The target is a nucleotide kinase from Caudoviricetes.

Target sequence: MDTKQFLEGQAKIEDERLQNLKESIIDTSIKLMNTPNIDFKNQSVYLNKLGEDIFILEHEYGKETEITIPDHYSGAVDVISFIEKNSEYSDFNACLIFNIIKYTTRLGRKDEEVKEISKIKNYYLRLKNHIVVGNSLG

Starting binder sequence: SPLKDKLKKLVKDLINAIKELIDAIKKADGKRIRKTFFKVIGALTRVMAQSAKTAWHVGDAESIRFHDDLMKLV

This is the structural model for those sequences.
Amino acid sequence: MDTKQFLEGQAKIEDERLQNLKESIIDTSIKLMNTPNIDFKNQSVYLNKLGEDIFILEHEYGKETEITIPDHYSGAVDVISFIEKNSEYSDFNACLIFNIIKYTTRLGRKDEEVKEISKIKNYYLRLKNHIVVGNSLG
Amino acid sequence: SPLKDKLKKLVKDLINAIKELIDAIKKADGKRIRKTFFKVIGALTRVMAQSAKTAWHVGDAESIRFHDDLMKLV
């Protein structure tokens, strides 16, 4: 096996790994969205698996990313925060999960993969916090 | 294709959810408007996920164009 053949084989394996990871994130996100709010066990299972997948995505395909929360000092109301304040607990989960899936499907369609991975991570962290807070209040 | 069939079903579910939202709006039923809005969000999420999987695994021009067009709208 010459150097070119080896490098092409490694690139194919890496492409397949990224694709498998994207599909795992999407599948786990749908399972989490379909999990009843009182099913704390499966909520935790899918939330943890989603977090593990996103960690791998960041580590292997992204640069170290900052967790970005919209700057409230600008005076702008974040649409996601407004929806969070004005929706029932489970309704808001769907909005966050929509965005996780949206940015996961966009990976590899643009040159700015680091920005897309950062968005995926940010929406996941908001989802995790919303679930943790919701379970404490309920 | 089972993937294309599932996508078609999910699109029908989305259309029905949108019709329910429109009906709630016509009747000025505020609680039902909020409920059906988030039902539409969930249905759209399922369509988006399935469109990606169908484009990736079936890979025909129709499936790819549908997914690409959908991602332009969201």

Every structure and effect on binding described here was computed rather than measured, and is best read as a plausible estimate.

Round 1 introduced Arg34Gln/Trp56Tyr/Asp68Glu into the starting binder, the first parent, and predicted affinity decreased. In the binder's second helix, Trp56 had covered the target's Gln19, Lys22, Glu23 and Ile26, whereas the smaller tyrosine kept only Gln19. In its third helix, Glu68 lost the salt bridge to target Arg109 despite retaining the charge. Position 34 stayed peripheral, so the other losses were likelier causes.

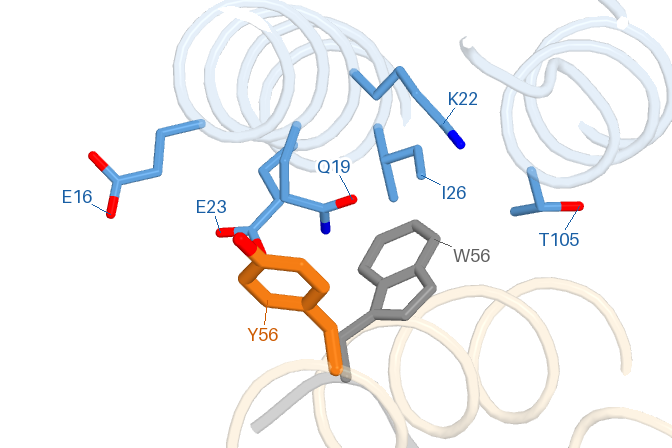
Trp56Tyr near target Gln19, Lys22, Glu23 and Ile26, with the old side chain gray, the new one orange and target residues blue. Only one of the repeated predictions is pictured each time, with dashes for its possible hydrogen bonds; the text counts only contacts that most of the models share.

Phe38Tyr/Trp56Phe/Val74Tyr, in round 2, made the modelled interaction much weaker. Phe38 had rested against the target's Ile83, Ser87, Asp91 and Cys95, and the terminal Val74 against its Phe98. Burying a new hydroxyl or shrinking the tryptophan may have been costly, but the variant could not be placed reliably enough to tell.

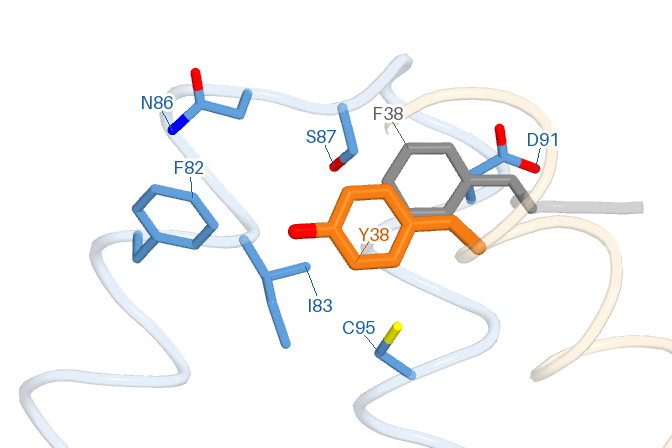
Phe38Tyr beside target Ile83, Ser87, Asp91 and Cys95.

Round 3 tested Ala52Glu/His57Tyr, and predicted affinity fell sharply, leaving the binding geometry uncertain. In the parent, Ala52 touched target Thr105 and His57 hydrogen-bonded to target Glu23. A new carboxylate near that glutamate could have been repelled, and tyrosine may not have reproduced the histidine's bond.

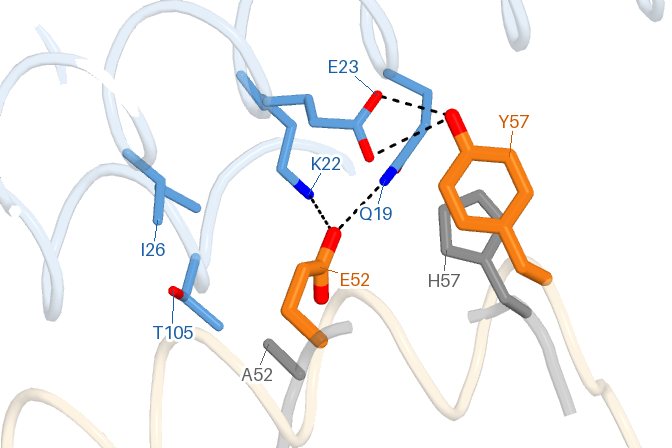
Ala52Glu/His57Tyr near target Lys22, Glu23 and Thr105.

In round 4, Trp56Asn/His57Asn was predicted to be very harmful. No dependable arrangement of the complex emerged. Both original rings had lain against the target's Glu23, and two short amides probably offered too little reach and surface to replace them.

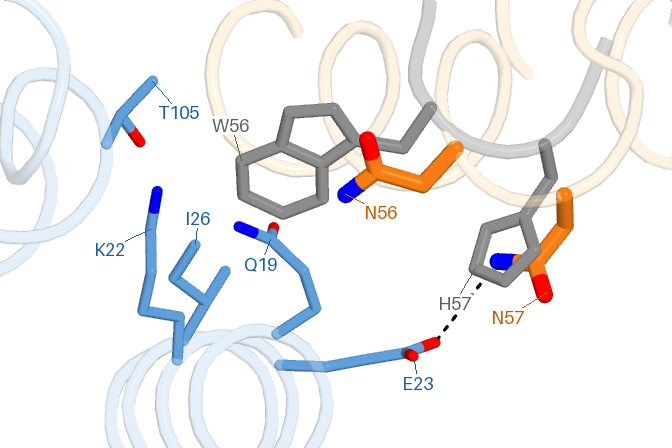
Trp56Asn/His57Asn near target Gln19, Glu23 and Ile26.

With Ala52Arg/Lys53His in round 5, the modelled interaction weakened greatly. Arg52 reached the target's Gln19 and Ile26 but brought positive charge close to its Lys22, while binder Trp56 lost Lys22 and Glu23. His53 traded a salt bridge with target Asp27 for a hydrogen bond to Glu23. Repulsion and disturbed packing plausibly outweighed the new bonds.

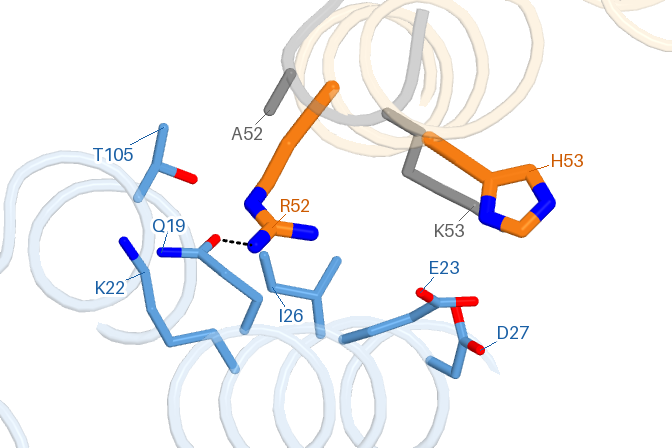
Ala52Arg/Lys53His among target Gln19, Lys22, Glu23 and Asp27.

Round 6 brought Phe38Leu/Ala52Gly and a large decrease in predicted affinity. Of the target patch under the phenyl ring, leucine retained only Asp91. Gly52 gave up target Thr105, and binder Trp56 slipped off Lys22 and Ile26. Both mutations removed packing surface, and glycine also tends to destabilize helices.

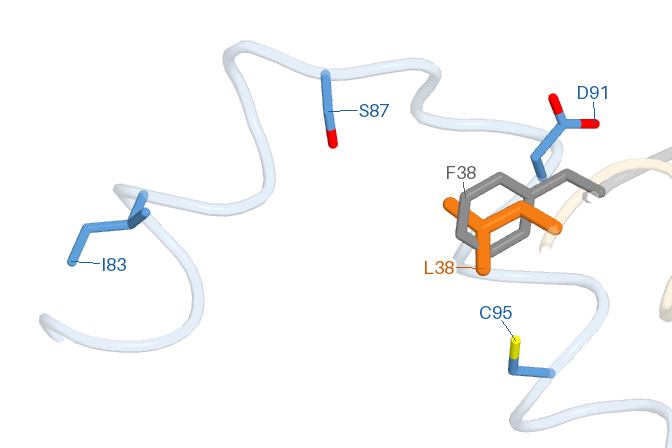
Phe38Leu beside target Ile83, Ser87, Asp91 and Cys95.

Gly42Trp/Leu44Trp/Arg46Met, all in the second helix, lowered predicted affinity in round 7. Trp42 gained packing on the target's Met33 and Ala94, and Trp44 stayed on Phe98 as leucine had. However, Met46 could not keep arginine's hydrogen bond to target Asn34, and binder Met71 lost Arg106. The added hydrophobic bulk apparently did not compensate.

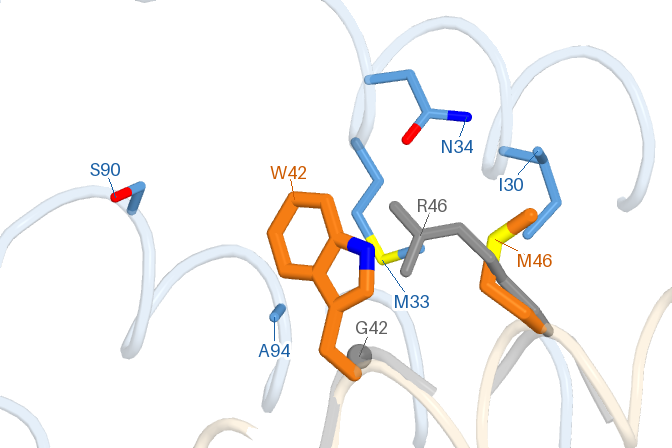
Arg46Met and Gly42Trp near target Ile30, Met33, Asn34 and Ala94.

In round 8, Ile41Leu/Trp56Asn weakened the modelled interaction substantially. Leu41 shifted from the target's Ala94 toward Phe98, and binder Phe38 lost Cys95. Asn56 merely grazed target Glu23, so surrendering the tryptophan's broad coverage was probably a major cost.

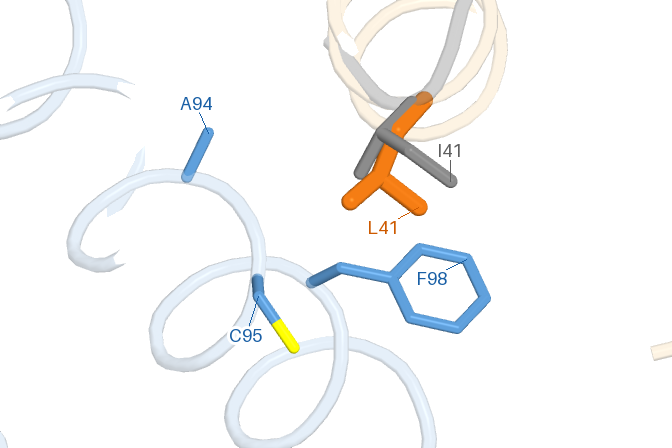
Ile41Leu against target Ala94, Cys95 and Phe98.

Round 9 combined Ala49Met/Met71Glu, which was predicted to be strongly harmful and gave no trustworthy placement. Ala49 had fitted against the target's Ile30 and Ile101, where methionine may have lacked room. Met71 had packed along target Lys102 and Arg106; glutamate matched their charge but sacrificed a hydrophobic side chain.

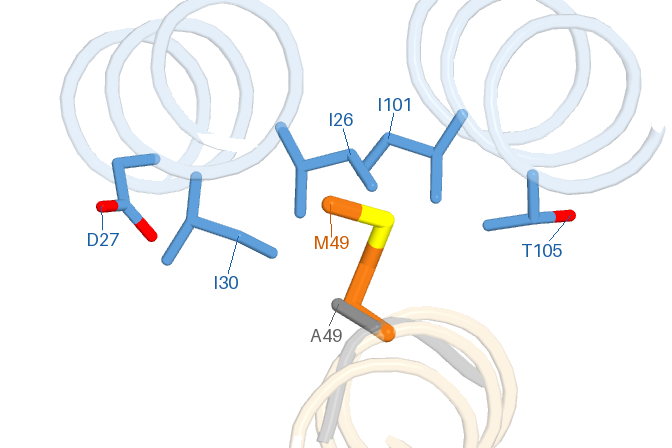
Ala49Met, laid onto the parent's pose, near target Ile30 and Ile101.

Predicted affinity decreased with Ile41Phe/Val74Ala in round 10. Phe41 added the target's Phe98 to its existing neighbours, Ala94 and Cys95. Meanwhile, Ala74 lost valine's packing on Phe98 and the backbone hydrogen bond to Lys102, and binder Met71 lost its backbone bond to Arg106. A looser binder tail may have outweighed the ring's gain.

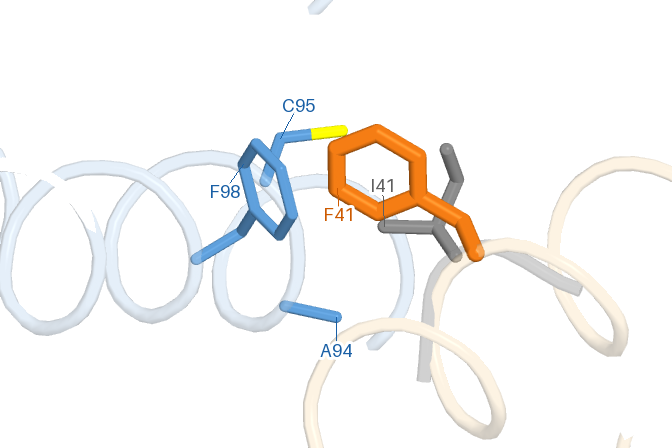
Ile41Phe against target Ala94, Cys95 and Phe98.

Round 11 tried Lys53Leu/His67Phe, and the modelled interaction got stronger. Leu53 abandoned the salt bridge to target Asp27 and lay against Glu23 instead. In the third helix, Phe67 settled onto target Thr105, which histidine had only brushed, and binder Met71 joined it. Nonpolar packing seemed worth more here than the ion pair. This variant became the parent.

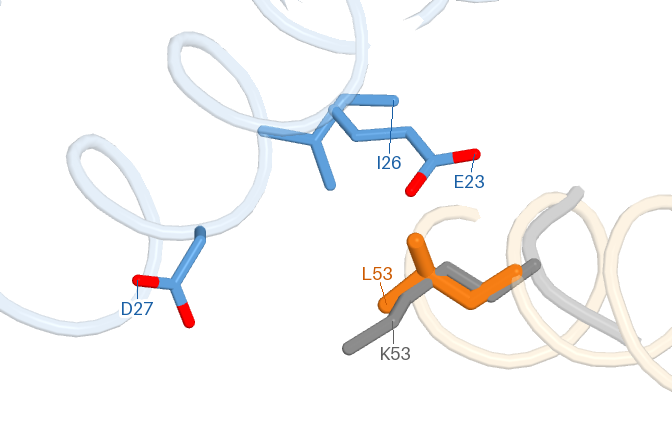
Lys53Leu near target Glu23, Ile26 and Asp27.

Ala52Trp/Lys72Asp increased predicted affinity in round 12, and both mutations were carried forward. Trp52 kept the target's Thr105 and spread across Gln19, Lys22, Glu23 and Ile26, taking over most of the patch from binder Trp56. A large neutral ring probably suited the nonpolar parts of these side chains. Asp72 formed a salt bridge with target Arg109 where lysine had made no lasting contact, and binder Phe67 and Met71 also packed against that arginine.

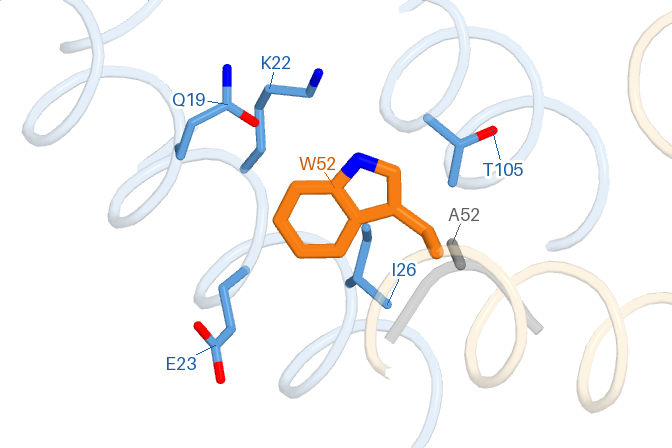
Ala52Trp among target Gln19, Lys22, Glu23, Ile26 and Thr105.

In round 13, Thr45Ile/Trp52Gln caused a steep drop in predicted affinity. Gln52 scarcely reached the target, and Ile45 left its Met33 and Ile101 for Cys95 while keeping Phe98. The binder shifted, with Phe38 losing target Asp91 and Cys95 and Leu44 losing Phe98. Removing the large ring may have freed it to slide, although the bulkier isoleucine could also have pushed it.

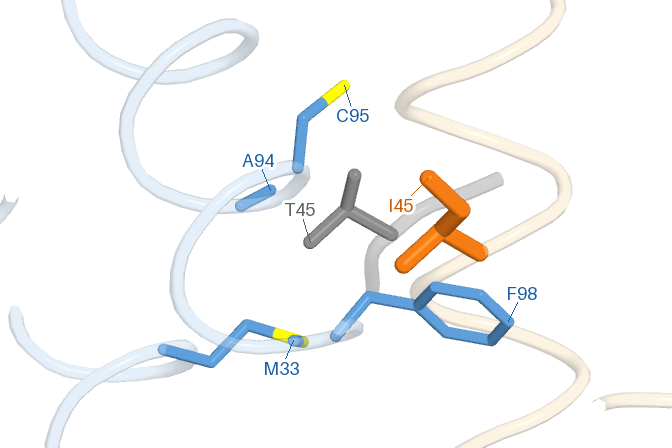
Thr45Ile near target Met33, Cys95 and Phe98, with the old binder laid onto the new pose.

Arg34Asn/Phe67Leu left the modelled interaction far weaker in round 14, with no convincing bound position. Arg34 had only skimmed target Asn86, whereas Phe67 had packed on Thr105 and Arg109. That made the loss of the ring the more obvious suspect, though neither mutation was tested alone.

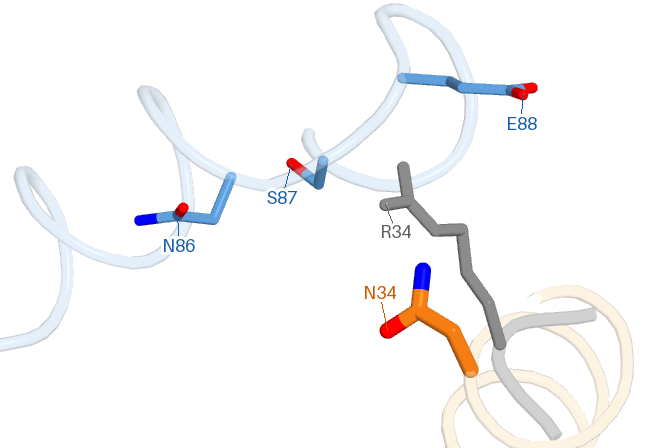
Arg34Asn, laid onto the parent's pose, near target Asn86, Ser87 and Glu88.

Round 15 introduced Gly42Arg/Thr45Ser/Trp56Arg, which was predicted to be helpful and became the parent. Arg42 packed on the target's Met33 and Ala94, hydrogen-bonded to the Ser90 backbone and paired with Asp91. Trp56 had by then retained only target Gln19; Arg56 made salt bridges to Glu16 and Glu23 and hydrogen bonds to Asn20 and the Gln19 backbone. Ser45 kept Met33 but lost Phe98 and Ile101. Long, positive side chains appeared to suit both acidic sites, with position 56 perhaps freed by Trp52 covering its former patch.

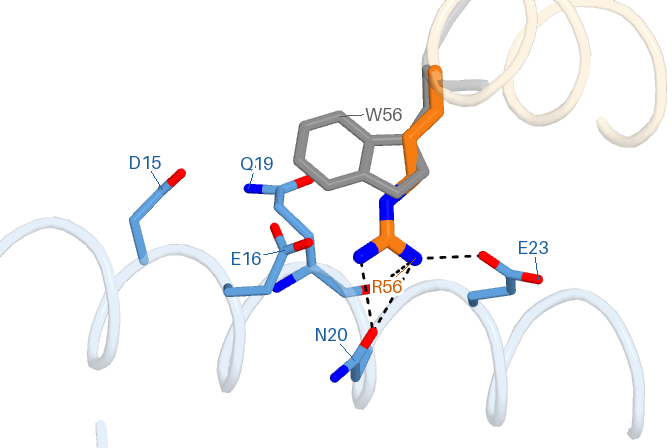
Trp56Arg among target Glu16, Gln19, Asn20 and Glu23.

With Met48Tyr/His57Asp in round 16, predicted affinity went down. Tyr48 kept the target's Phe98 and Lys102 but lost Ile101, which flexible methionine had reached. Asp57 lost the hydrogen bond to target Glu23, possibly through repulsion, and neighbouring binder Arg56 lost its salt bridge to Glu16.

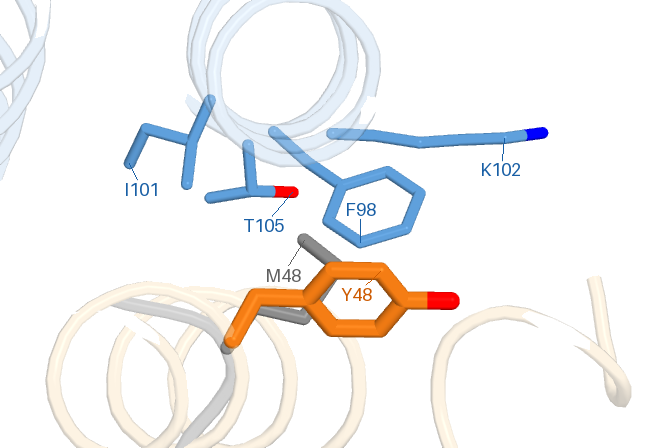
Met48Tyr near target Phe98, Ile101 and Lys102.

Round 17 restored three starting residues through Ser45Thr/Leu53Lys/Asp72Lys, and predicted affinity was essentially unchanged, so the parent was retained. Thr45 regained target Phe98 and Lys53 regained Asp27, while Lys72 lost Arg109. Either these effects cancelled or each was small, hinting that the earlier gains owed more to the accompanying mutations.

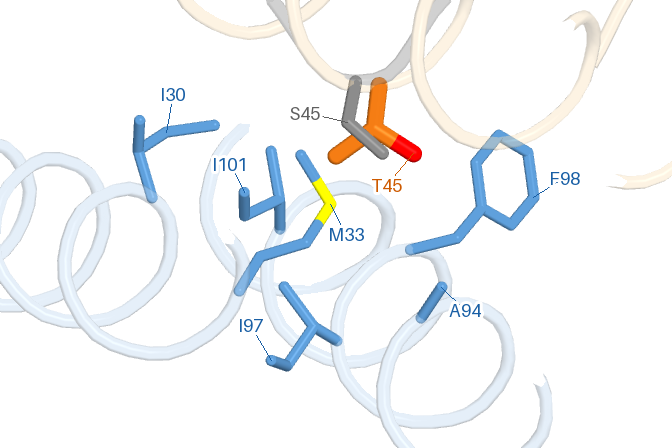
Ser45Thr near target Met33, Phe98 and Ile101.

In round 18, Ile41Met/Arg56Asn/Asp68Met weakened the modelled interaction. Met41 touched the target's Cys95 and Phe98 just as isoleucine had. Short, neutral Asn56 managed only a hydrogen bond to target Gln19, and Met68 could not pair with Arg109. The lost salt bridges were the most plausible explanation.

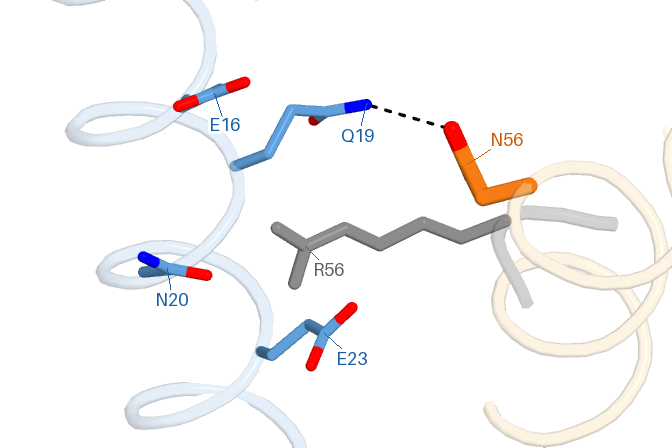
Arg56Asn near target Glu16, Gln19, Asn20 and Glu23.

The best design overall came from round 15. It carried Gly42Arg/Thr45Ser/Trp52's introduction as Ala52Trp together with Lys53Leu/Trp56Arg/His67Phe/Lys72Asp, and had a confidently modelled interface and much higher predicted affinity than the starting binder.

Final binder sequence: SPLKDKLKKLVKDLINAIKELIDAIKKADGKRIRKTFFKVIRALSRVMAQSWLTARHVGDAESIRFFDDLMDLV

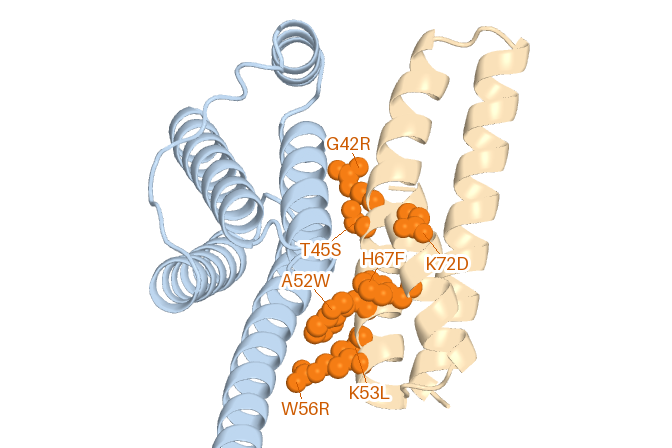
The final complex, with the target pale blue, the binder pale orange and side chains that differ from the start as orange spheres.

Because mutations came in groups, the preferences at individual positions remained inferences. The predictions favored a largely nonpolar centre on the binder's second helix: Phe38 and Ile41 at the target's Cys95, Leu44 and Met48 at Phe98, a small Ala49 at Ile30, and serine or threonine at position 45 beside Met33. They also favored aromatic rings at binder positions 52 and 67, with tryptophan spanning the target's Gln19 to Ile26 and Thr105, and phenylalanine joining Met71 on Thr105 and Arg109.

Around this centre, the predictions favored complementary polar groups: binder Arg42 for target Asp91, Arg56 for Glu16 and Glu23 once Trp52 was present, Arg46 for Asn34, His57 for Glu23, and Asp68 for Arg109. Asp72 appeared optional, and position 53 accepted leucine or lysine. Variants fared worse in the models when they placed a charge, glycine or glutamine at position 52, shortened position 56 to asparagine, trimmed Phe38, Phe67 or Val74, or replaced Ile41, His57 or Asp68.